The target was a DUF3263 domain-containing protein from Dermabacteraceae.

Target sequence: MTDAPDPTEPGEPTGLSDDARALIDLESRTFRSVGAKEKRIRDELGLTSIQYHVRLNRLLDDPAALAYAPALINRLRERRR

Starting nanobody, numbered sequentially along the chain: EVQLVESGGGLVQPGRSLTLSCAASGFTISNYIMGWYRQAPGKQRELVAAILDGSTLYADSVKGRFTISRDNAKNSIYLQMNSLRPEDTALYYCARLLYPTLDDPVVWGQGTQVTVSS

Here is the predicted structure of the unmutated complex.
């Protein structure tokens, strides 16, 4: 039970919270600059850059994140050497 | 060559303090999110603290007891650990995280052991 303030539809197959999915969705997007990405992180997720990236790095090891976005997660995992 | 080298671990009694150090070479730490992670036997590696410029982030279990800091002149980060508890026993790793771009790989140090035992 990871219930956030905004409940989601019951029975979602991924096992990810809405916040984790939104973070992964944002990471999947293309930005013209680091500054543009950081602005969208604050505006859409309410996170500082440090909060976002710490959460992203943790999600790389989460099987639910891999199930949700396998192409993205596998690509990012390869960068951990 | 990019490297992170931790030091300062050891065996200490509960309630005591330790300072961990992490020296970076091959890159400038001020441009990255740097962090301390720990892994206890049989458990997953978990974030302890992270720092980017003036911003810090701590795990709830260490807030008020641990302090991360950065010395750009020495290209190093530190973890001051006060009021140590047996549950802080772990292998502590210094890390460079994915930031500012995902093209720069995560880098891990070899780890330094902290054992808190009475």
């Amino acid at each position: 039970m990871t219930d956030a303030p905004d409940p989601t539809e019951p029975g979602e197959p991924t096992g990810l919270s809405d916040d984790a999915r939104a973070l992964i969705d944002l990471e999947s997007r293309t930005f013209r600059s680091v500054g543009a990405k950081e602005k969208r992180i604050r505006d859409e997720l309410g996170l500082t850059s440090i909060q976002y990236h710490v959460r992203l790095n943790r999600l790389l090891d989460d099987p639910a994140a891999l199930a949700y976005a396998p192409a993205l997660i596998n690509r990012l995992r390869e960068r951990r050497r | 060559e990019v490297q992170l080298v931790e030091s300062g671990g050891g065996l200490v009694q509960p309630g005591r303090s330790l300072t961990l150090s992490c020296a970076a070479s091959g890159f400038t730490i001020s441009n990255y999110i740097m962090g301390w992670y720990r892994q206890a036997p049989g458990k997953q590696r978990e974030l302890v603290a992270a720092i980017l410029d003036g911003s810090t982030l701590y795990a709830d279990s260490v807030k008020g007891r641990f302090t991360i800091s950065r010395d750009n002149a020495k290209n190093s980060i530190y973890l001051q650990m006060n009021s140590l508890r047996p549950e802080d026993t772990a292998l502590y790793y210094c890390a460079r995280l994915l930031y500012p771009t995902l093209d720069d790989p995560v880098v891990w140090g070899q780890g330094t052991q902290v054992t808190v035992s009475s």

Every structure and outcome here was predicted by a model, and no binding was measured.

## Variant 1: L57D

The first substitution, L57D, changed a CDR2 leucine whose contacts were unknown, since the starting nanobody could not be placed reliably on the target. The variant ranked higher and became the working design. D57 lay against the target's I50 and V54 and formed a salt bridge with R58, a charge pairing that probably helped anchor the binder.

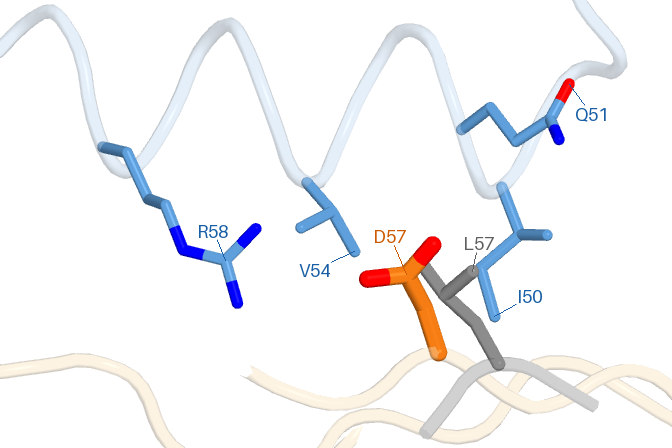
L57D, with the old side chain gray, the new one orange and target residues I50, Q51, V54 and R58 blue. Each close-up shows one of several predicted models, with close polar atoms joined by dashes; a bond that most other predictions lack is treated as absent in the text.

## Variant 2: P100E

In CDR3, P100E replaced a proline resting against the target's E27 and L56. The result was a poorer predicted binder and was dropped. No dependable pose emerged, possibly because the new glutamate would repel E27.

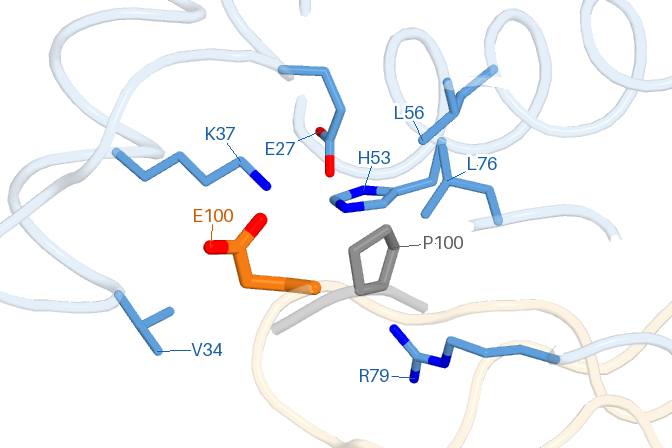
P100E laid onto the earlier pose, near target residues E27, H53 and L56.

## Variant 3: P105Q

P105Q altered another CDR3 proline, which only grazed the target's R79. The ranking hardly moved, so proline stayed. Q105 made fuller contact with R79, but the binder's R45 lost its salt bridge to target D61, and binder L98 lost contact with target L60. The gain and losses may have cancelled out.

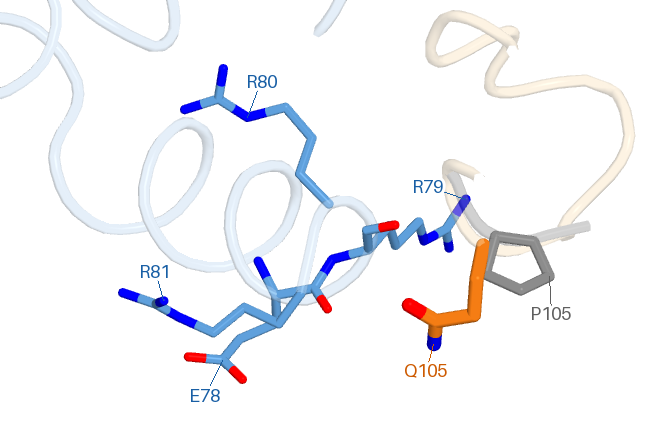
P105Q beside target residues E78, R79, R80 and R81.

## Variant 4: I33H

I33H put histidine in place of a CDR1 isoleucine that leaned on the target's H53. This variant ranked far worse and was discarded. The model could no longer settle on a binding mode, suggesting that a polar ring was a poor replacement for an aliphatic side chain here.

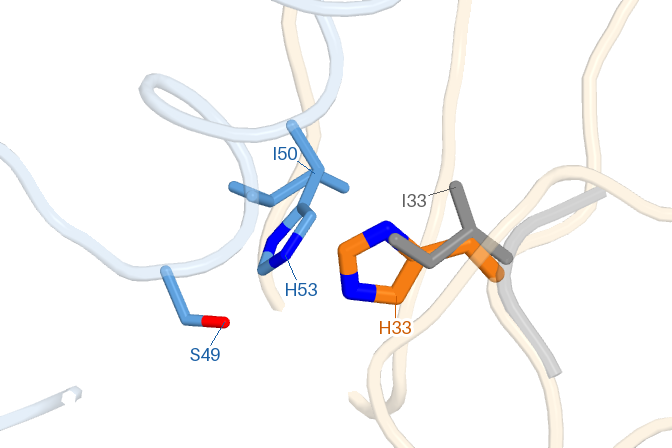
I33H near target residues S49, I50 and H53.

## Variant 5: Y99L

The CDR3 tyrosine replaced by Y99L also sat against the target's H53. The variant ranked about level with the working design, which kept Y99. Leucine preserved the H53 contact, so the aromatic ring seemed dispensable. Elsewhere, the binder's P100 gained a backbone hydrogen bond to target R79, while binder W108 lost its bond to the backbone of target R80.

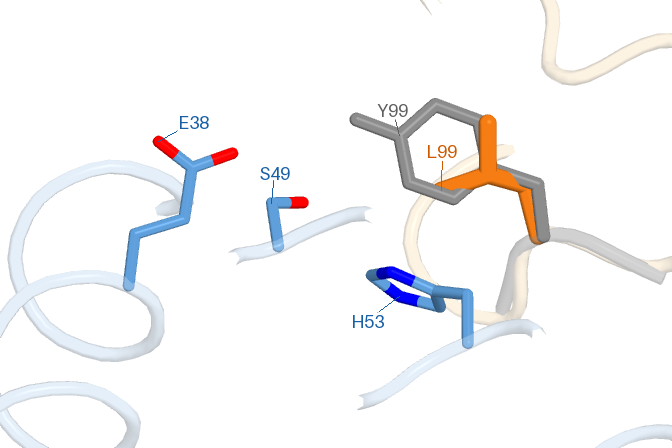
Y99L with target residues E38, S49 and H53.

## Variant 6: Y99W, P100I and P105R

Y99W, P100I and P105R came together in CDR3. Beforehand, Y99 touched the target's H53, P100 met its E27 and L56, and P105 brushed its R79. The combination ranked lower and was set aside.

W99 kept H53, and R105 still only skimmed R79. I100 met target V34, K37 and H53, hydrogen bonding to the last through its backbone. The binder lost its salt bridge to target D61 and L98's contacts with target L60 and L76. Those losses may explain the drop, but no single substitution could be blamed.

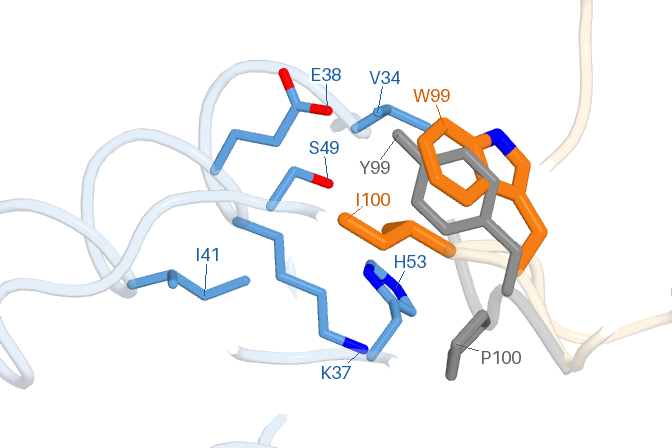
P100I and Y99W near target V34, K37 and H53, with the old binder laid onto the new pose.

## Variant 7: D57T

D57T removed the aspartate that touched the target's I50 and V54 and paired with R58. It gave a much poorer predicted binder, and D57 was retained. With threonine, as with the original leucine, the pose was uncertain, pointing to negative charge as the useful feature.

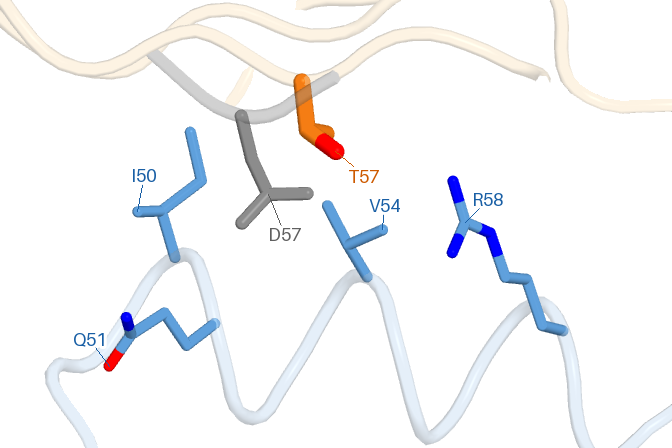
D57T beside target residues I50, V54 and R58.

## Variant 8: L52E, L98V and P105S

This variant combined L52E in CDR2 with L98V and P105S in CDR3. L52 had contacted target I50, and P105 had lightly touched target R79. L98 had nestled among the target's L60, L76 and R79, its backbone hydrogen bonded to N57. The trio ranked worse and was not kept. It had no reliable pose; shortening L98 or charging position 52 could have cost hydrophobic contact, but neither effect was isolated.

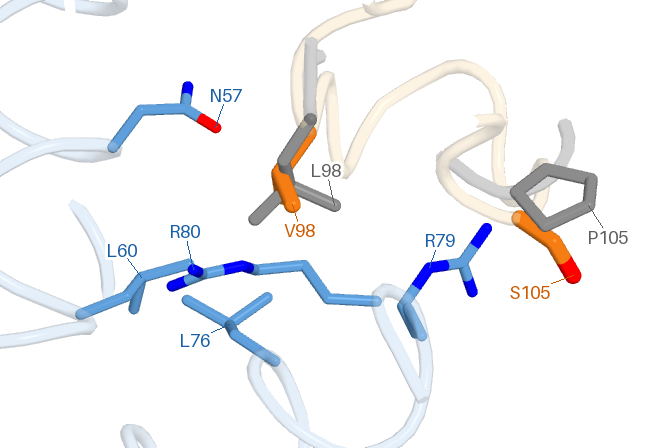
L98V and P105S with target residues N57, L60, L76 and R79.

## Variant 9: T101S

T101S trimmed a methyl group from a CDR3 threonine touching the target's V34. This was a better predicted binder and became the working design. Serine still touched V34, and the binder's neighbouring P100 gained a backbone hydrogen bond to target R79. A small loop adjustment may have helped, as the contact at position 101 did not explain the gain.

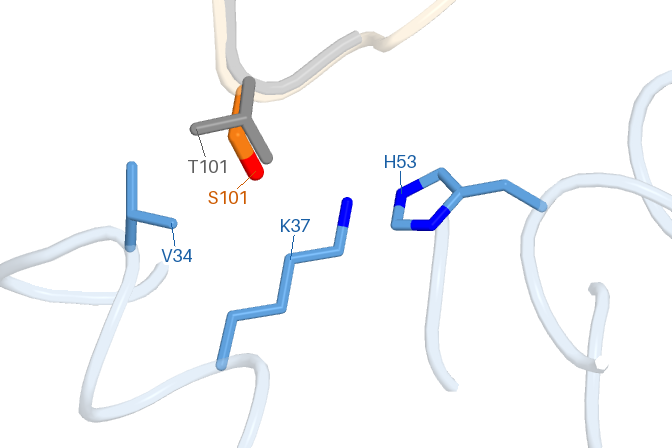
T101S near target residues V34, K37 and H53.

## Variant 10: A50L

A50L enlarged a CDR2 alanine that had only marginal contact with the target's I50 and V54. The variant ranked far lower, so alanine stayed. The binder's placement became uncertain, perhaps because there was too little room for leucine.

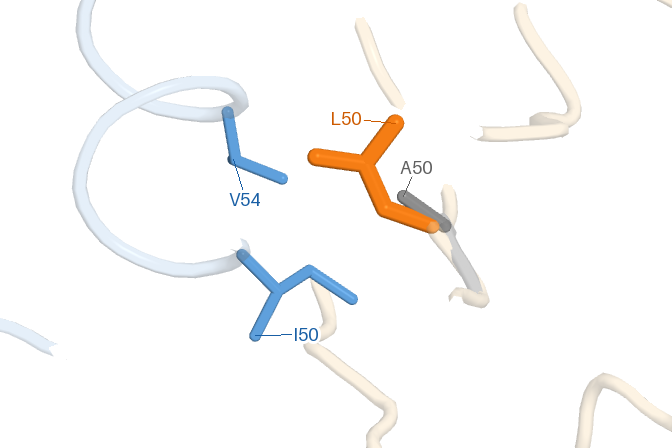
A50L laid onto the earlier pose, beside target I50 and V54.

## Variant 11: S101Y

S101Y exchanged the serine against target V34 for a large aromatic residue. It ranked better and was carried forward. Y101 reached across the target's V34, K37, E38 and H53 and hydrogen bonded to E38, a broader footprint that likely accounted for the gain. Contact with target H53 was also gained by binder P100 and lost by I33, while a backbone bond to target R79 passed from binder P100 to Y99.

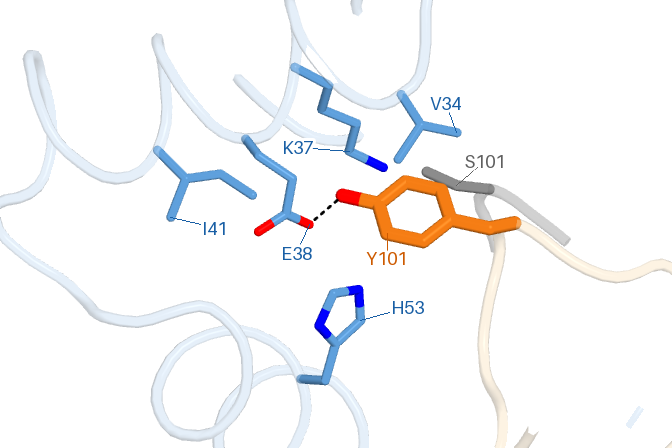
S101Y among target residues V34, K37, E38 and H53.

## Variant 12: I33L, L52K and P105D

Next came I33L, L52K and P105D. By now I33 only skirted the target's I50, H53 and V54, while L52 rested on its I50 and P105 grazed its R79. Together they made a far better predicted binder, the new working design.

L33 settled against I50 and H53, D105 formed a salt bridge with R79, and K52 kept little contact with I50. Binder R45 added contact with target D61, although L97 eased away from target N57 and Y99 lost its backbone bond to R79. The new salt bridge and leucine contacts were plausible contributors, but the credit belonged to the set.

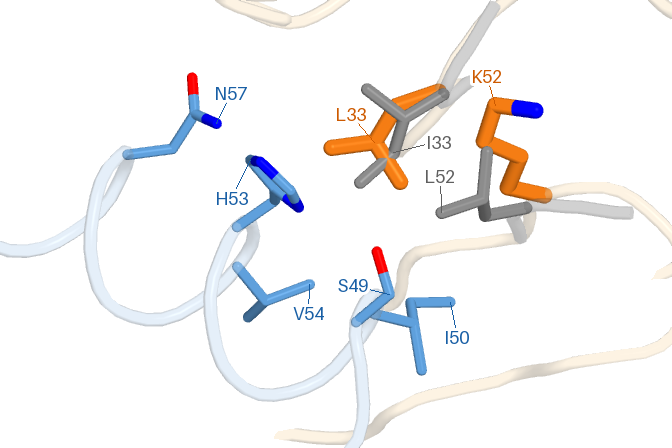
I33L and L52K with target residues I50, H53 and V54.

## Variant 13: L97S

L97S replaced a CDR3 leucine that now scarcely reached the target's N57. The variant ranked much worse and was rejected. Serine made no consistent target contact, and the pose shifted. The binder gained contacts with target I50, Q51 and E38, but L33 lost target H53, and framework residues Q44 and R45 lost contacts with target D61. L97 may therefore have supported the loop's shape.

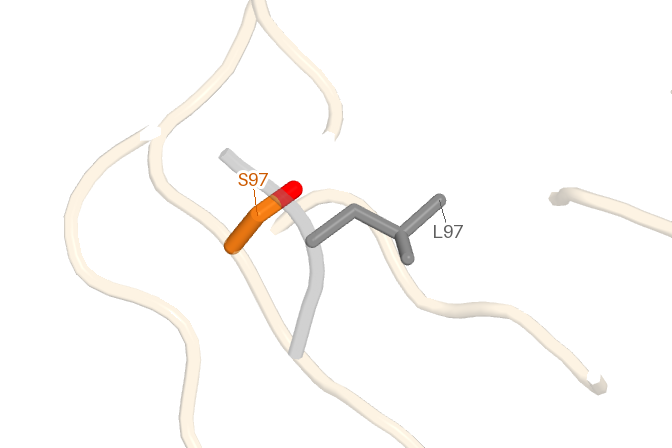
L97S with the old binder laid onto the new pose and no target residue close enough to draw.

## Variant 14: Y99W

Y99W, now alone, enlarged the residue lying against target H53. It ranked far below the working design, which kept tyrosine. W99 still touched H53, and binder L33, K52 and L97 gained contacts. However, binder D57, L98 and Y101 lost packing with target I50, L60 and E38, respectively. Since leucine had been tolerated earlier, tryptophan's bulk may have disturbed the wider fit.

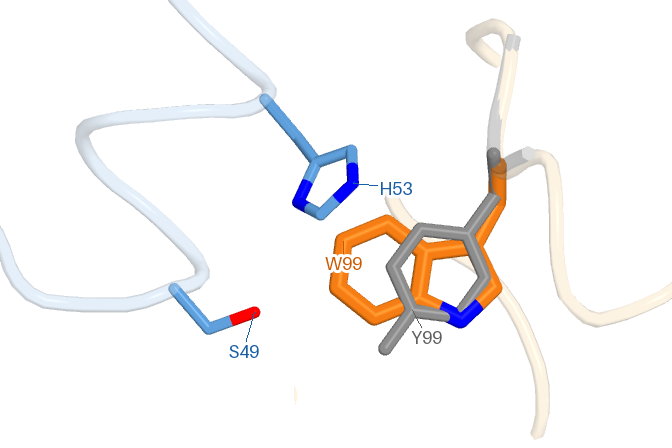
Y99W beside target residues S49 and H53.

## Variant 15: A50W

A50W put tryptophan where alanine just reached the target's I50 and V54. A far poorer predicted binder resulted, and it was discarded. As with leucine, no trustworthy pose was found, which again suggested a tight space.

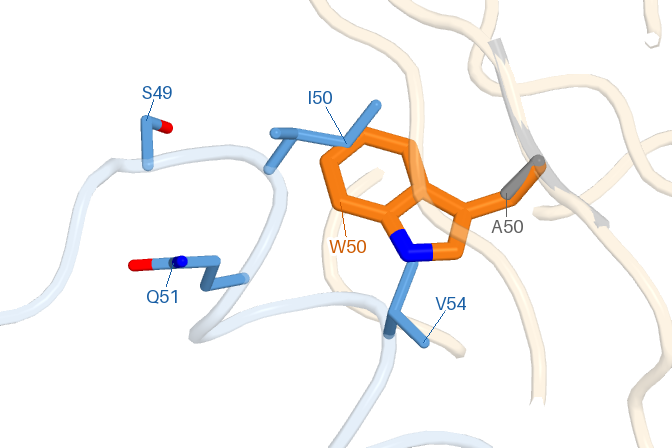
A50W laid onto the earlier pose, near target I50, Q51 and V54.

## Variant 16: A50M, Y101I and D105R

A50M, Y101I and D105R changed the alanine near target I50 and V54, the tyrosine spanning target V34, K37, E38 and H53, and the aspartate paired with target R79. This variant ranked far lower and was not adopted. Its pose was unresolved. Crowding at position 50, loss of the tyrosine's hydrogen bond and repulsion from R79 were all possible causes.

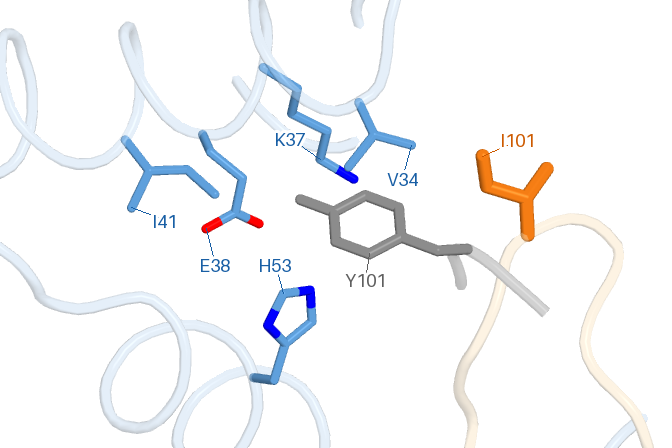
Y101I laid onto the earlier pose, with target V34, K37, E38 and H53.

## What this target wants

The best design was variant 12, carrying I33L, L52K, L57D, T101Y and P105D. It ranked far higher than the start and had a confidently predicted interface.

Final sequence: EVQLVESGGGLVQPGRSLTLSCAASGFTISNYLMGWYRQAPGKQRELVAAIKDGSTDYADSVKGRFTISRDNAKNSIYLQMNSLRPEDTALYYCARLLYPYLDDDVVWGQGTQVTVSS

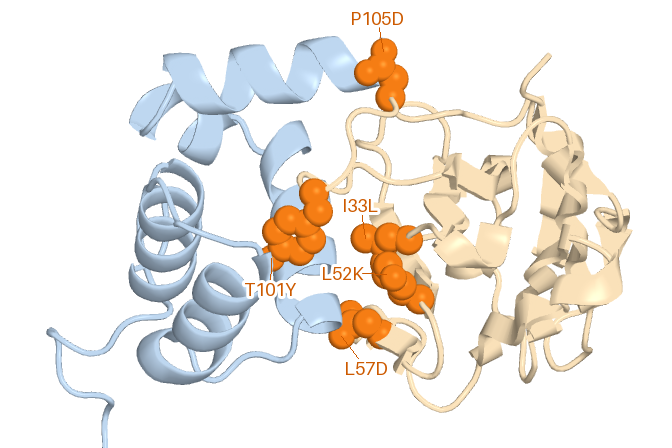
The final complex, with the target pale blue, the binder pale orange and side chains that differ from the start as orange spheres.

The predictions favored complementary charges around a largely hydrophobic contact. Binder D57 and D105 paired with target R58 and R79, and framework R45 with target D61, with the clearest evidence at position 57.

They also favored binder L33 against target I50 and H53, L98 against target L60 and L76, and P100 against target E27, H53 and L56. At position 101, tyrosine offered both a broad surface and a hydrogen bond to target E38. The backbones of binder L102, D104 and V106 held target R79, while framework W108 engaged target R80. L33, K52 and D105 were supported only as a group.

The predictions argued for keeping binder A50 small and L97 hydrophobic, although neither made much contact with the target. The binder choices to avoid were histidine at 33, an uncharged residue at 57, tryptophan at 99 and glutamate at 100.